Target, a DUF7831 domain-containing protein: MITFQKFITRSDLRANPDKVYVFGDNVQRSGLGGQAKEMRGEPNAIGVVTKWAPSLAPRAFFDDTAACKMLVERDLLKVQQALDHGKTVVVPTDGIGTGLARLHIVAPNLDRFIKDWFKGRASTKTEITWRRSA

Starting design, a 63-residue minibinder: NNEDILAKIENKAKSKKSKKKLKKFAKDLVFVSKKDLKDFAKGFLRVYGGDKPDDDVDDIFAS

Predicted complex (target, then binder):
């Protein structure tokens, strides 16, 4: 189940070890900027890469290439695995990549893909139809 | 072929950690288009490469 939370703190992660918390990350998996400040290093945190590095230099930003999307998808698989194991997954209300990664500017299609990915999984339960139309 | 290109990208990465990181991506990158592989190389080497990463990318994909 996906839930959204506006102000996520390290105390929240430690008080809720059975929940998984998602934050925007970088390919180096380093630094304490943005959402990582409260979440990096905690055992129940999953980083989803939205930048090459924890830098504001132009080269550190992602773009709308298939390569950047594939890197994001590899981390989203970790989130999907948590969902498949019945975990509650907590996502920042502002989404992933919306702060220092500036995805709505540098990679608008990737930004939309990530938002749709989480919204699609946060929807109310729908019955799965096993039958194909004949 | 993309395996040869990935080996050339790896040789331009500056650190053992960066080379290992590329090897983890290589399993998926073998199957992407040459254009997408070039875009990856640009992004990757600008952060993890040497002093002239754009020149290195041009050299890798020029021949």
């Amino acid at each position: 189940m996906i839930t959204f939370q506006k102000f996520i703190t390290r105390s929240d992660l430690r008080a809720n070890p059975d929940k998984v918390y998602v934050f925007g990350d970088n390919v180096q998996r380093s630094g304490l900027g943005g959402q990582a400040k409260e979440m990096r290093g905690e055992p129940n945190a999953i980083g989803v890469v939205t930048k090459w590095a924890p830098s504001l230099a132009p080269r550190a930003f992602f773009d709308d290439t298939a390569a950047c999307k594939m890197l994001v998808e590899r981390d989203l698989l970790k989130v999907q695995q948590a969902l498949d194991h019945g975990k509650t997954v907590v996502v920042p209300t502002d989404g992933i990549g919306t702060g220092l990664a500036r995805l709505h500017i540098v990679a608008p299609n990737l930004d939309r893909f990530i938002k749709d990915w989480f919204k699609g999984r946060a929807s109310t339960k729908t019955e799965i139809t096993w039958r194909r139309s004949a | 072929n993309n395996e040869d290109i990935l080996a050339k990208i790896e040789n331009k990465a500056k650190s053992k950690k960066s080379k290992k990181k590329l090897k983890k991506f290589a399993k998926d990158l073998v199957f992407v288009s040459k254009k997408d592989l070039k875009d990856f190389a640009k992004g990757f080497l600008r952060v993890y490469g040497g002093d002239k990463p754009d020149d290195d990318v041009d050299d890798i994909f020029a021949s």

The target site combines loop residues V27, Q28, W52, A53 and T65 with helical residues R59, A66, A67, M70, L71 and R74. At the start, binder helix 2 lies against target V27, M70, L71 and R74, while helix 3 reaches target V27, Q28, W52, R59 and T65. Every structure and outcome here comes from computational prediction, with nothing measured in an assay.

Each variant adds binder mutations to the baseline, meaning the best design so far.

## Variant 1: positions 39 and 40

D39->I + F40->I gives a poorer predicted binder. In the baseline, these helix 3 residues rest against target T65 and W52, respectively. The variant cannot be placed reliably, so its contacts are unknown. Isoleucine may be a poor substitute for an aromatic ring against tryptophan, but either mutation could be responsible.

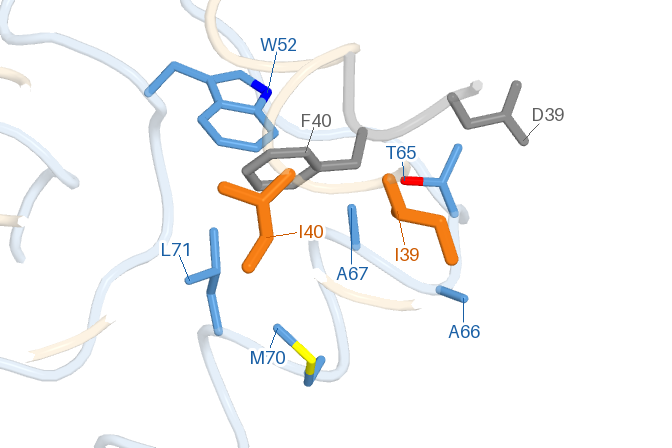
D39->I + F40->I near target W52, T65 and M70, with old side chains in gray, new ones in orange and target residues in blue. Dashes in these pictures mark polar contacts in a single prediction; the text counts only contacts that most of the models share.

## Variant 2: position 48

With Y48->R, the design is a poorer predicted binder. The helix 3 tyrosine lies against target V27 and Q28 and hydrogen-bonds to the target backbone at Q28 and W52. Arginine yields no dependable model of the complex. A flexible, charged chain probably fits these loops less well than a flat ring.

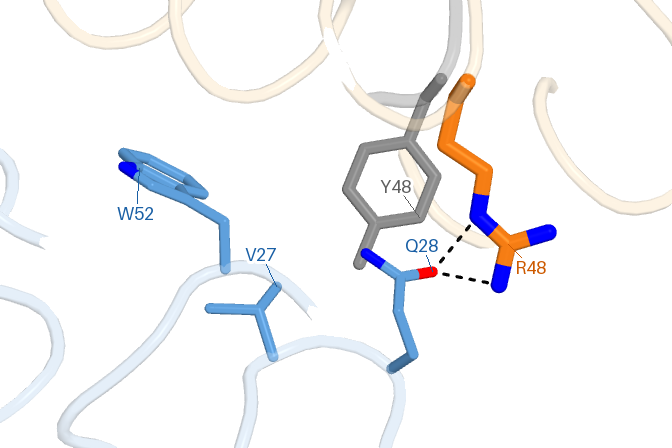
Y48->R beside target V27, Q28 and W52.

## Variant 3: position 25

F25->L makes a far better predicted binder and becomes the baseline. On helix 2, phenylalanine touches target V27 and L71, and of these leucine keeps V27. Binder K21 also comes close to target R29, a pairing of like charges. Neither change explains the gain, although a smaller hydrophobic side chain may let the helix settle more comfortably.

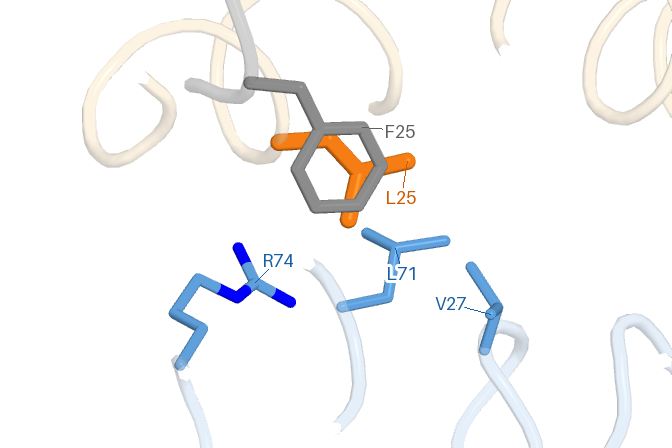
F25->L among target V27, L71 and R74.

## Variant 4: position 44

F44->G produces a much poorer predicted binder. The phenylalanine on helix 3 sits against target W52, and with glycine the binder's placement becomes uncertain. Glycine both removes the ring and tends to destabilize helices, so the cost may lie in packing, folding or both.

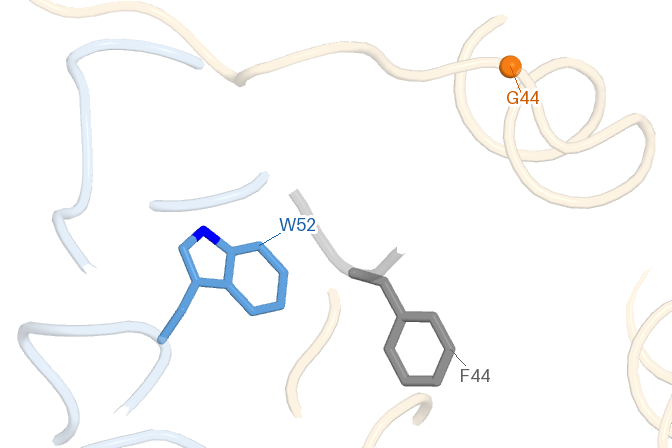
F44->G by target W52, with the variant overlaid on the baseline pose.

## Variant 5: positions 24 and 30

The pair K24->W + V30->M is a far poorer predicted binder. Both original residues sit on helix 2 at the edge of the interface, K24 grazing target R74 and V30 grazing target M70. No reliable complex emerges for the variant. The larger side chains may be hard to accommodate, but such light contacts do not explain the loss.

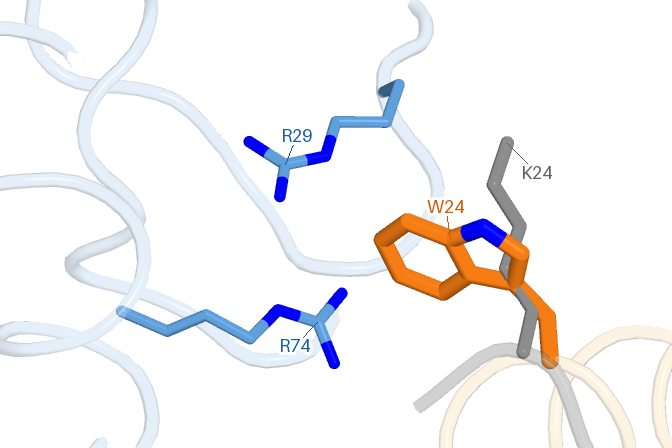
K24->W, one mutation of the pair, near target R29 and R74.

## Variant 6: phenylalanine at 36

D36->F leaves the design a much poorer predicted binder. The helix 3 aspartate touches target M70, while phenylalanine reaches A66 and A67 as well. Elsewhere, binder Y48 gains a hydrogen bond to the backbone of target W52, but binder L29 loses target L71 and binder F31 loses target M70. The bulky ring may make its own contacts at the expense of the fit along helix 2.

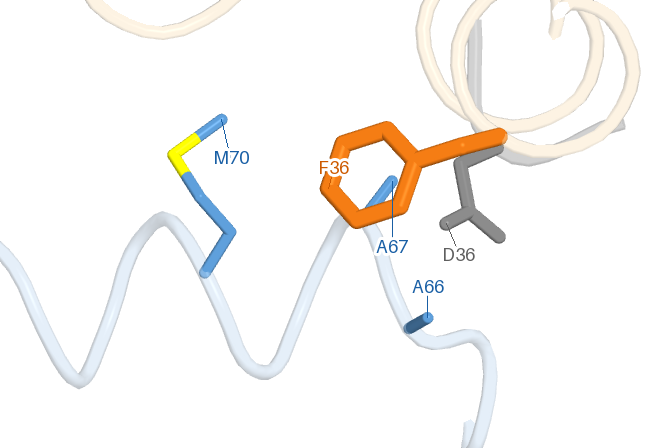
D36->F facing target A66, A67 and M70.

## Variant 7: threonine at 36

D36->T gives a better predicted binder and joins L25 in the baseline. Threonine trades aspartate's contact with target M70 for A66 and A67. A compact, uncharged side chain plausibly suits the small nonpolar surface these alanines offer.

Helix 2 adjusts too: binder L25 moves from target V27 to L71, binder K21 meets target Q28, and the backbone of binder K24 hydrogen-bonds to target R74. Binder L29 and F31 lose the same contacts as with D36->F, so those losses alone cannot explain the phenylalanine result.

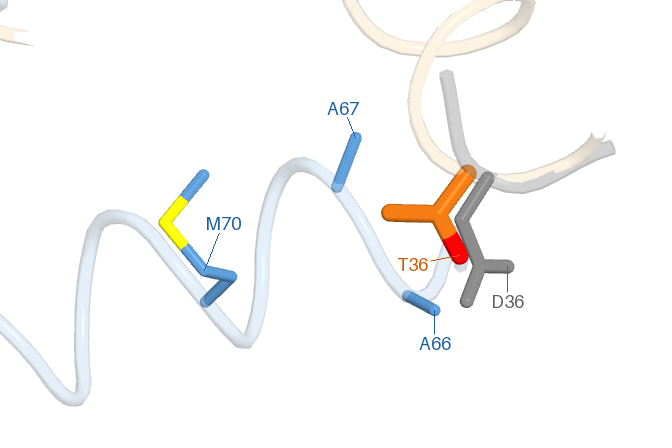
D36->T alongside target A66, A67 and M70.

## Variant 8: position 39

After D39->H, the design is a poorer predicted binder. Both side chains lean from helix 3 onto target T65, so the contacts offer no explanation. Aspartate's small size or negative charge may matter, which would also fit variant 1.

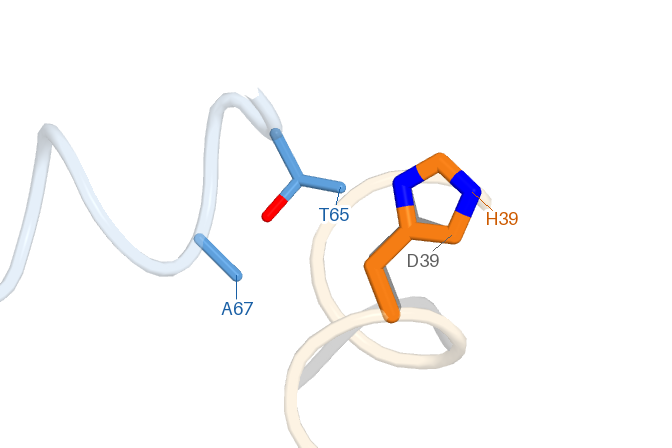
D39->H next to target T65 and A67.

## Variant 9: position 47

V47->P results in a far poorer predicted binder. Valine on helix 3 contacts target W52 and R59, whereas the proline variant has no trustworthy bound arrangement. Proline lacks the backbone NH used in helical hydrogen bonds, and may distort the segment that also presents binder R46 and Y48.

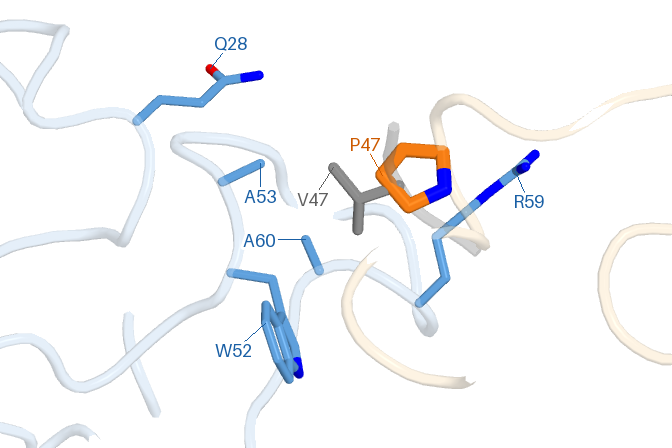
V47->P overlaid on the baseline pose, near target Q28, W52 and R59.

## Variant 10: valine at 36

T36->V is about as good a predicted binder as the baseline, which keeps T36. Valine touches the same target residues, A66 and A67, although binder L25 loses contact with target L71. Valine resembles threonine in shape but has no hydroxyl, suggesting that compact shape matters more here than hydrogen bonding.

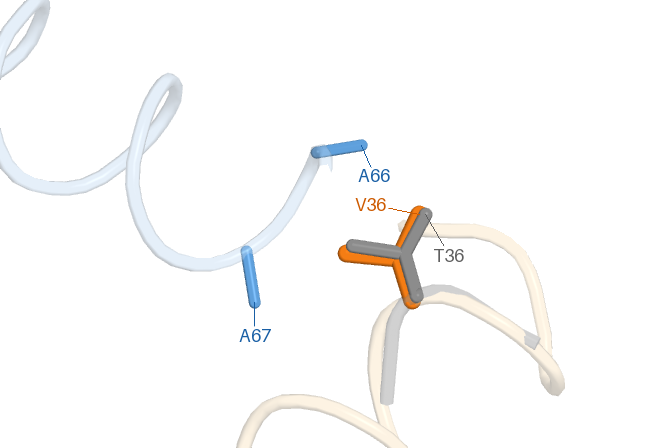
T36->V against target A66 and A67.

## Variant 11: positions 28 and 47

Together, D28->E + V47->L make a much poorer predicted binder. Binder D28, on helix 2, forms a salt bridge with target R74, and binder V47 lies against target W52 and R59. The new complex is too uncertain to read. Each mutation preserves chemical character while adding a carbon, so at least one position may be sensitive to length or shape.

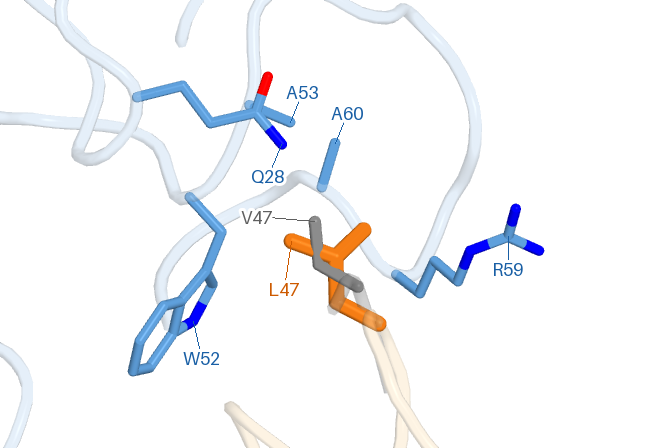
V47->L, one mutation of the pair, beside target Q28, W52 and R59.

## Variant 12: positions 25 and 43

L25->Y + G43->V yields a far poorer predicted binder. In the baseline, binder L25 rests on target L71 and R74, while G43 on helix 3 just brushes target W52. The variant has no credible placement. Tyrosine restores aromatic bulk at 25, and valine may crowd the space by the tryptophan, but their effects cannot be separated.

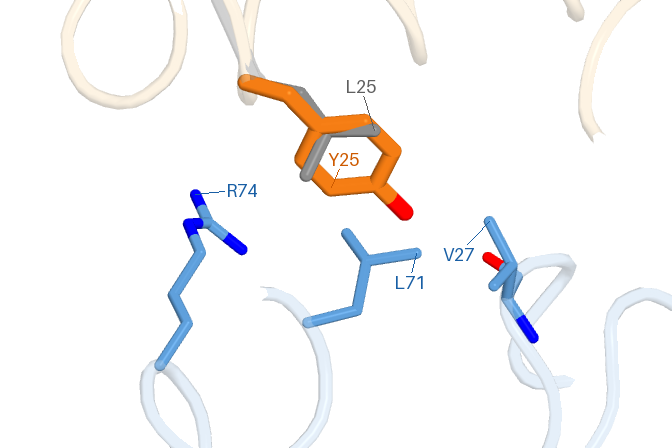
L25->Y overlaid on the baseline pose, among target V27, L71 and R74.

## Variant 13: position 44 with T36

F44->G, now on the baseline carrying T36, again gives a far poorer predicted binder. The ring that meets target W52 is gone, and the complex cannot be modelled with confidence. Threonine at 36 evidently does not compensate for whatever packing or helix stability glycine costs.

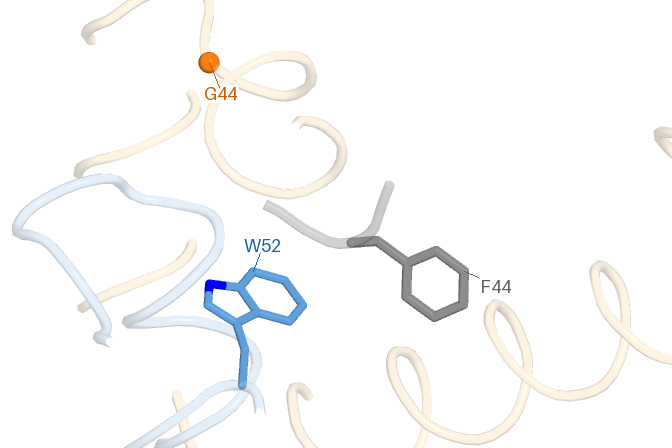
F44->G and target W52, with the variant superimposed on the baseline pose.

## Variant 14: histidine at 48

Y48->H makes a comparable predicted binder, and Y48 stays. Histidine keeps contact with target Q28 but gives up target V27 and tyrosine's hydrogen bonds to the target backbone. Binder V47 exchanges target R59 for A53, while binder L25 and F44 lose target L71 and W52, respectively. Set beside the arginine result, this suggests that a ring matters more at 48 than those hydrogen bonds.

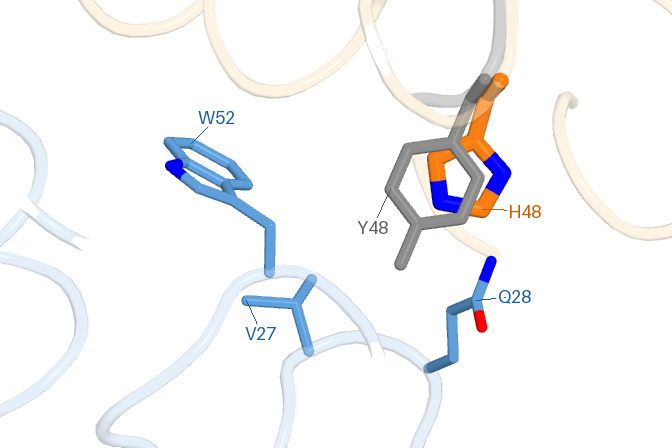
Y48->H near target V27, Q28 and W52.

## Variant 15: position 21

With K21->A, predicted binding is essentially unchanged, and the baseline stands. The helix 2 lysine touches target V27 and Q28 and hydrogen-bonds to the V27 backbone, whereas alanine only skims V27. Binder Y48 shifts a hydrogen bond from the backbone of target Q28 to its side chain. Despite its contacts, the lysine appears dispensable.

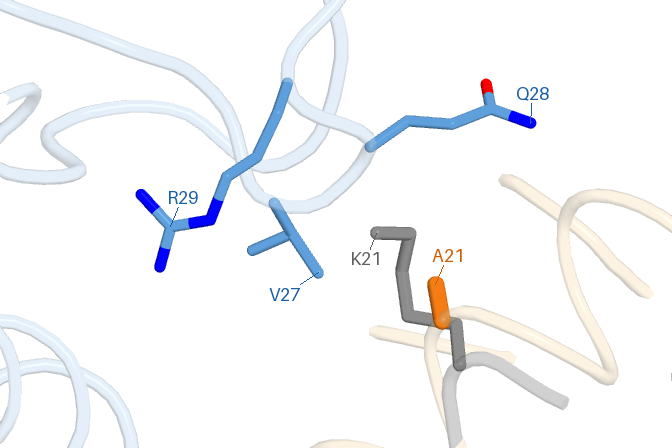
K21->A opposite target V27, Q28 and R29.

## Variant 16: positions 21 and 47

K21->D + V47->S is a better predicted binder, and both mutations enter the baseline. Aspartate gives up lysine's contacts with target V27 and only grazes Q28. Serine keeps valine's contact with target W52, drops R59 and hydrogen-bonds through its own backbone to target Q28. Binder K17 gains a hydrogen bond to the Q28 backbone, while binder Y48 loses its bonds to the target backbone and binder F44 leaves target W52.

The gain may reflect the rearranged hydrogen bonds around target Q28, or a more suitable charge near target R29. Neither mutation is tested alone, so neither can take the credit.

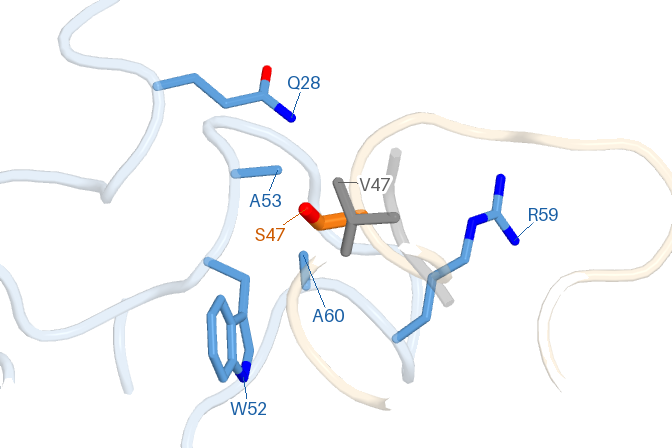
V47->S, one mutation of the pair, among target Q28, W52 and R59.

## Variant 17: positions 25 and 46

L25->F + R46->L gives a much poorer predicted binder and is not kept. Phenylalanine retains target L71 and R74 and adds V27. On helix 3, leucine still touches target R59 but lacks the hydrogen bond that the backbone of binder R46 makes to it. The outcome agrees with the earlier preference for leucine at 25, though the change at 46 may also contribute.

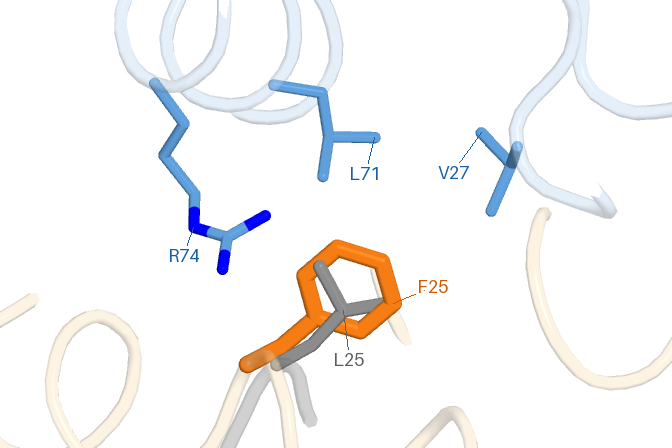
L25->F, one mutation of the pair, beside target V27, L71 and R74.

## The final design

The best design is variant 16, which carries K21->D + F25->L + D36->T + V47->S. It is a far better predicted binder than the start, with a confidently modelled interface.

Final sequence: NNEDILAKIENKAKSKKSKKDLKKLAKDLVFVSKKTLKDFAKGFLRSYGGDKPDDDVDDIFAS

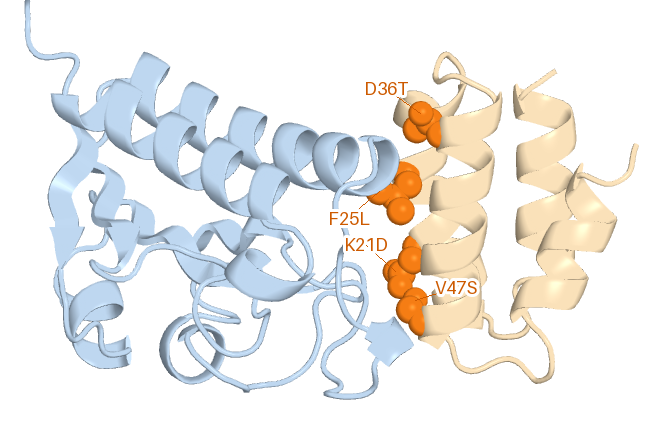
The whole final complex, with the target in pale blue, the binder in pale orange and side chains that differ from the start as orange spheres.

## What this target wants

On binder helix 2, the predictions favor leucine over an aromatic ring at 25, facing target L71 and R74. Next to it, the best design retains D28 for the salt bridge to target R74 and hydrophobic L29 against target M70.

On binder helix 3, they favor a compact, uncharged threonine or valine at 36 against target A66 and A67, aspartate at 39 by target T65, and a tyrosine or histidine ring at 48 against target Q28. Binder F40 covers target W52 and L71, and binder R46 meets target R59, though neither is tested alone. Binder D21 and S47 are favored as a pair, with binder K17 and S47 supplying hydrogen bonds to target Q28.

The predictions disfavor phenylalanine at 36, histidine at 39, glycine at 44, proline at 47 and arginine at 48, as well as the paired enlargements at 24 and 30, 28 and 47, and 25 and 43. Overall they favor well-fitting side chains on intact helices, and extra contacts alone do not make a better predicted binder.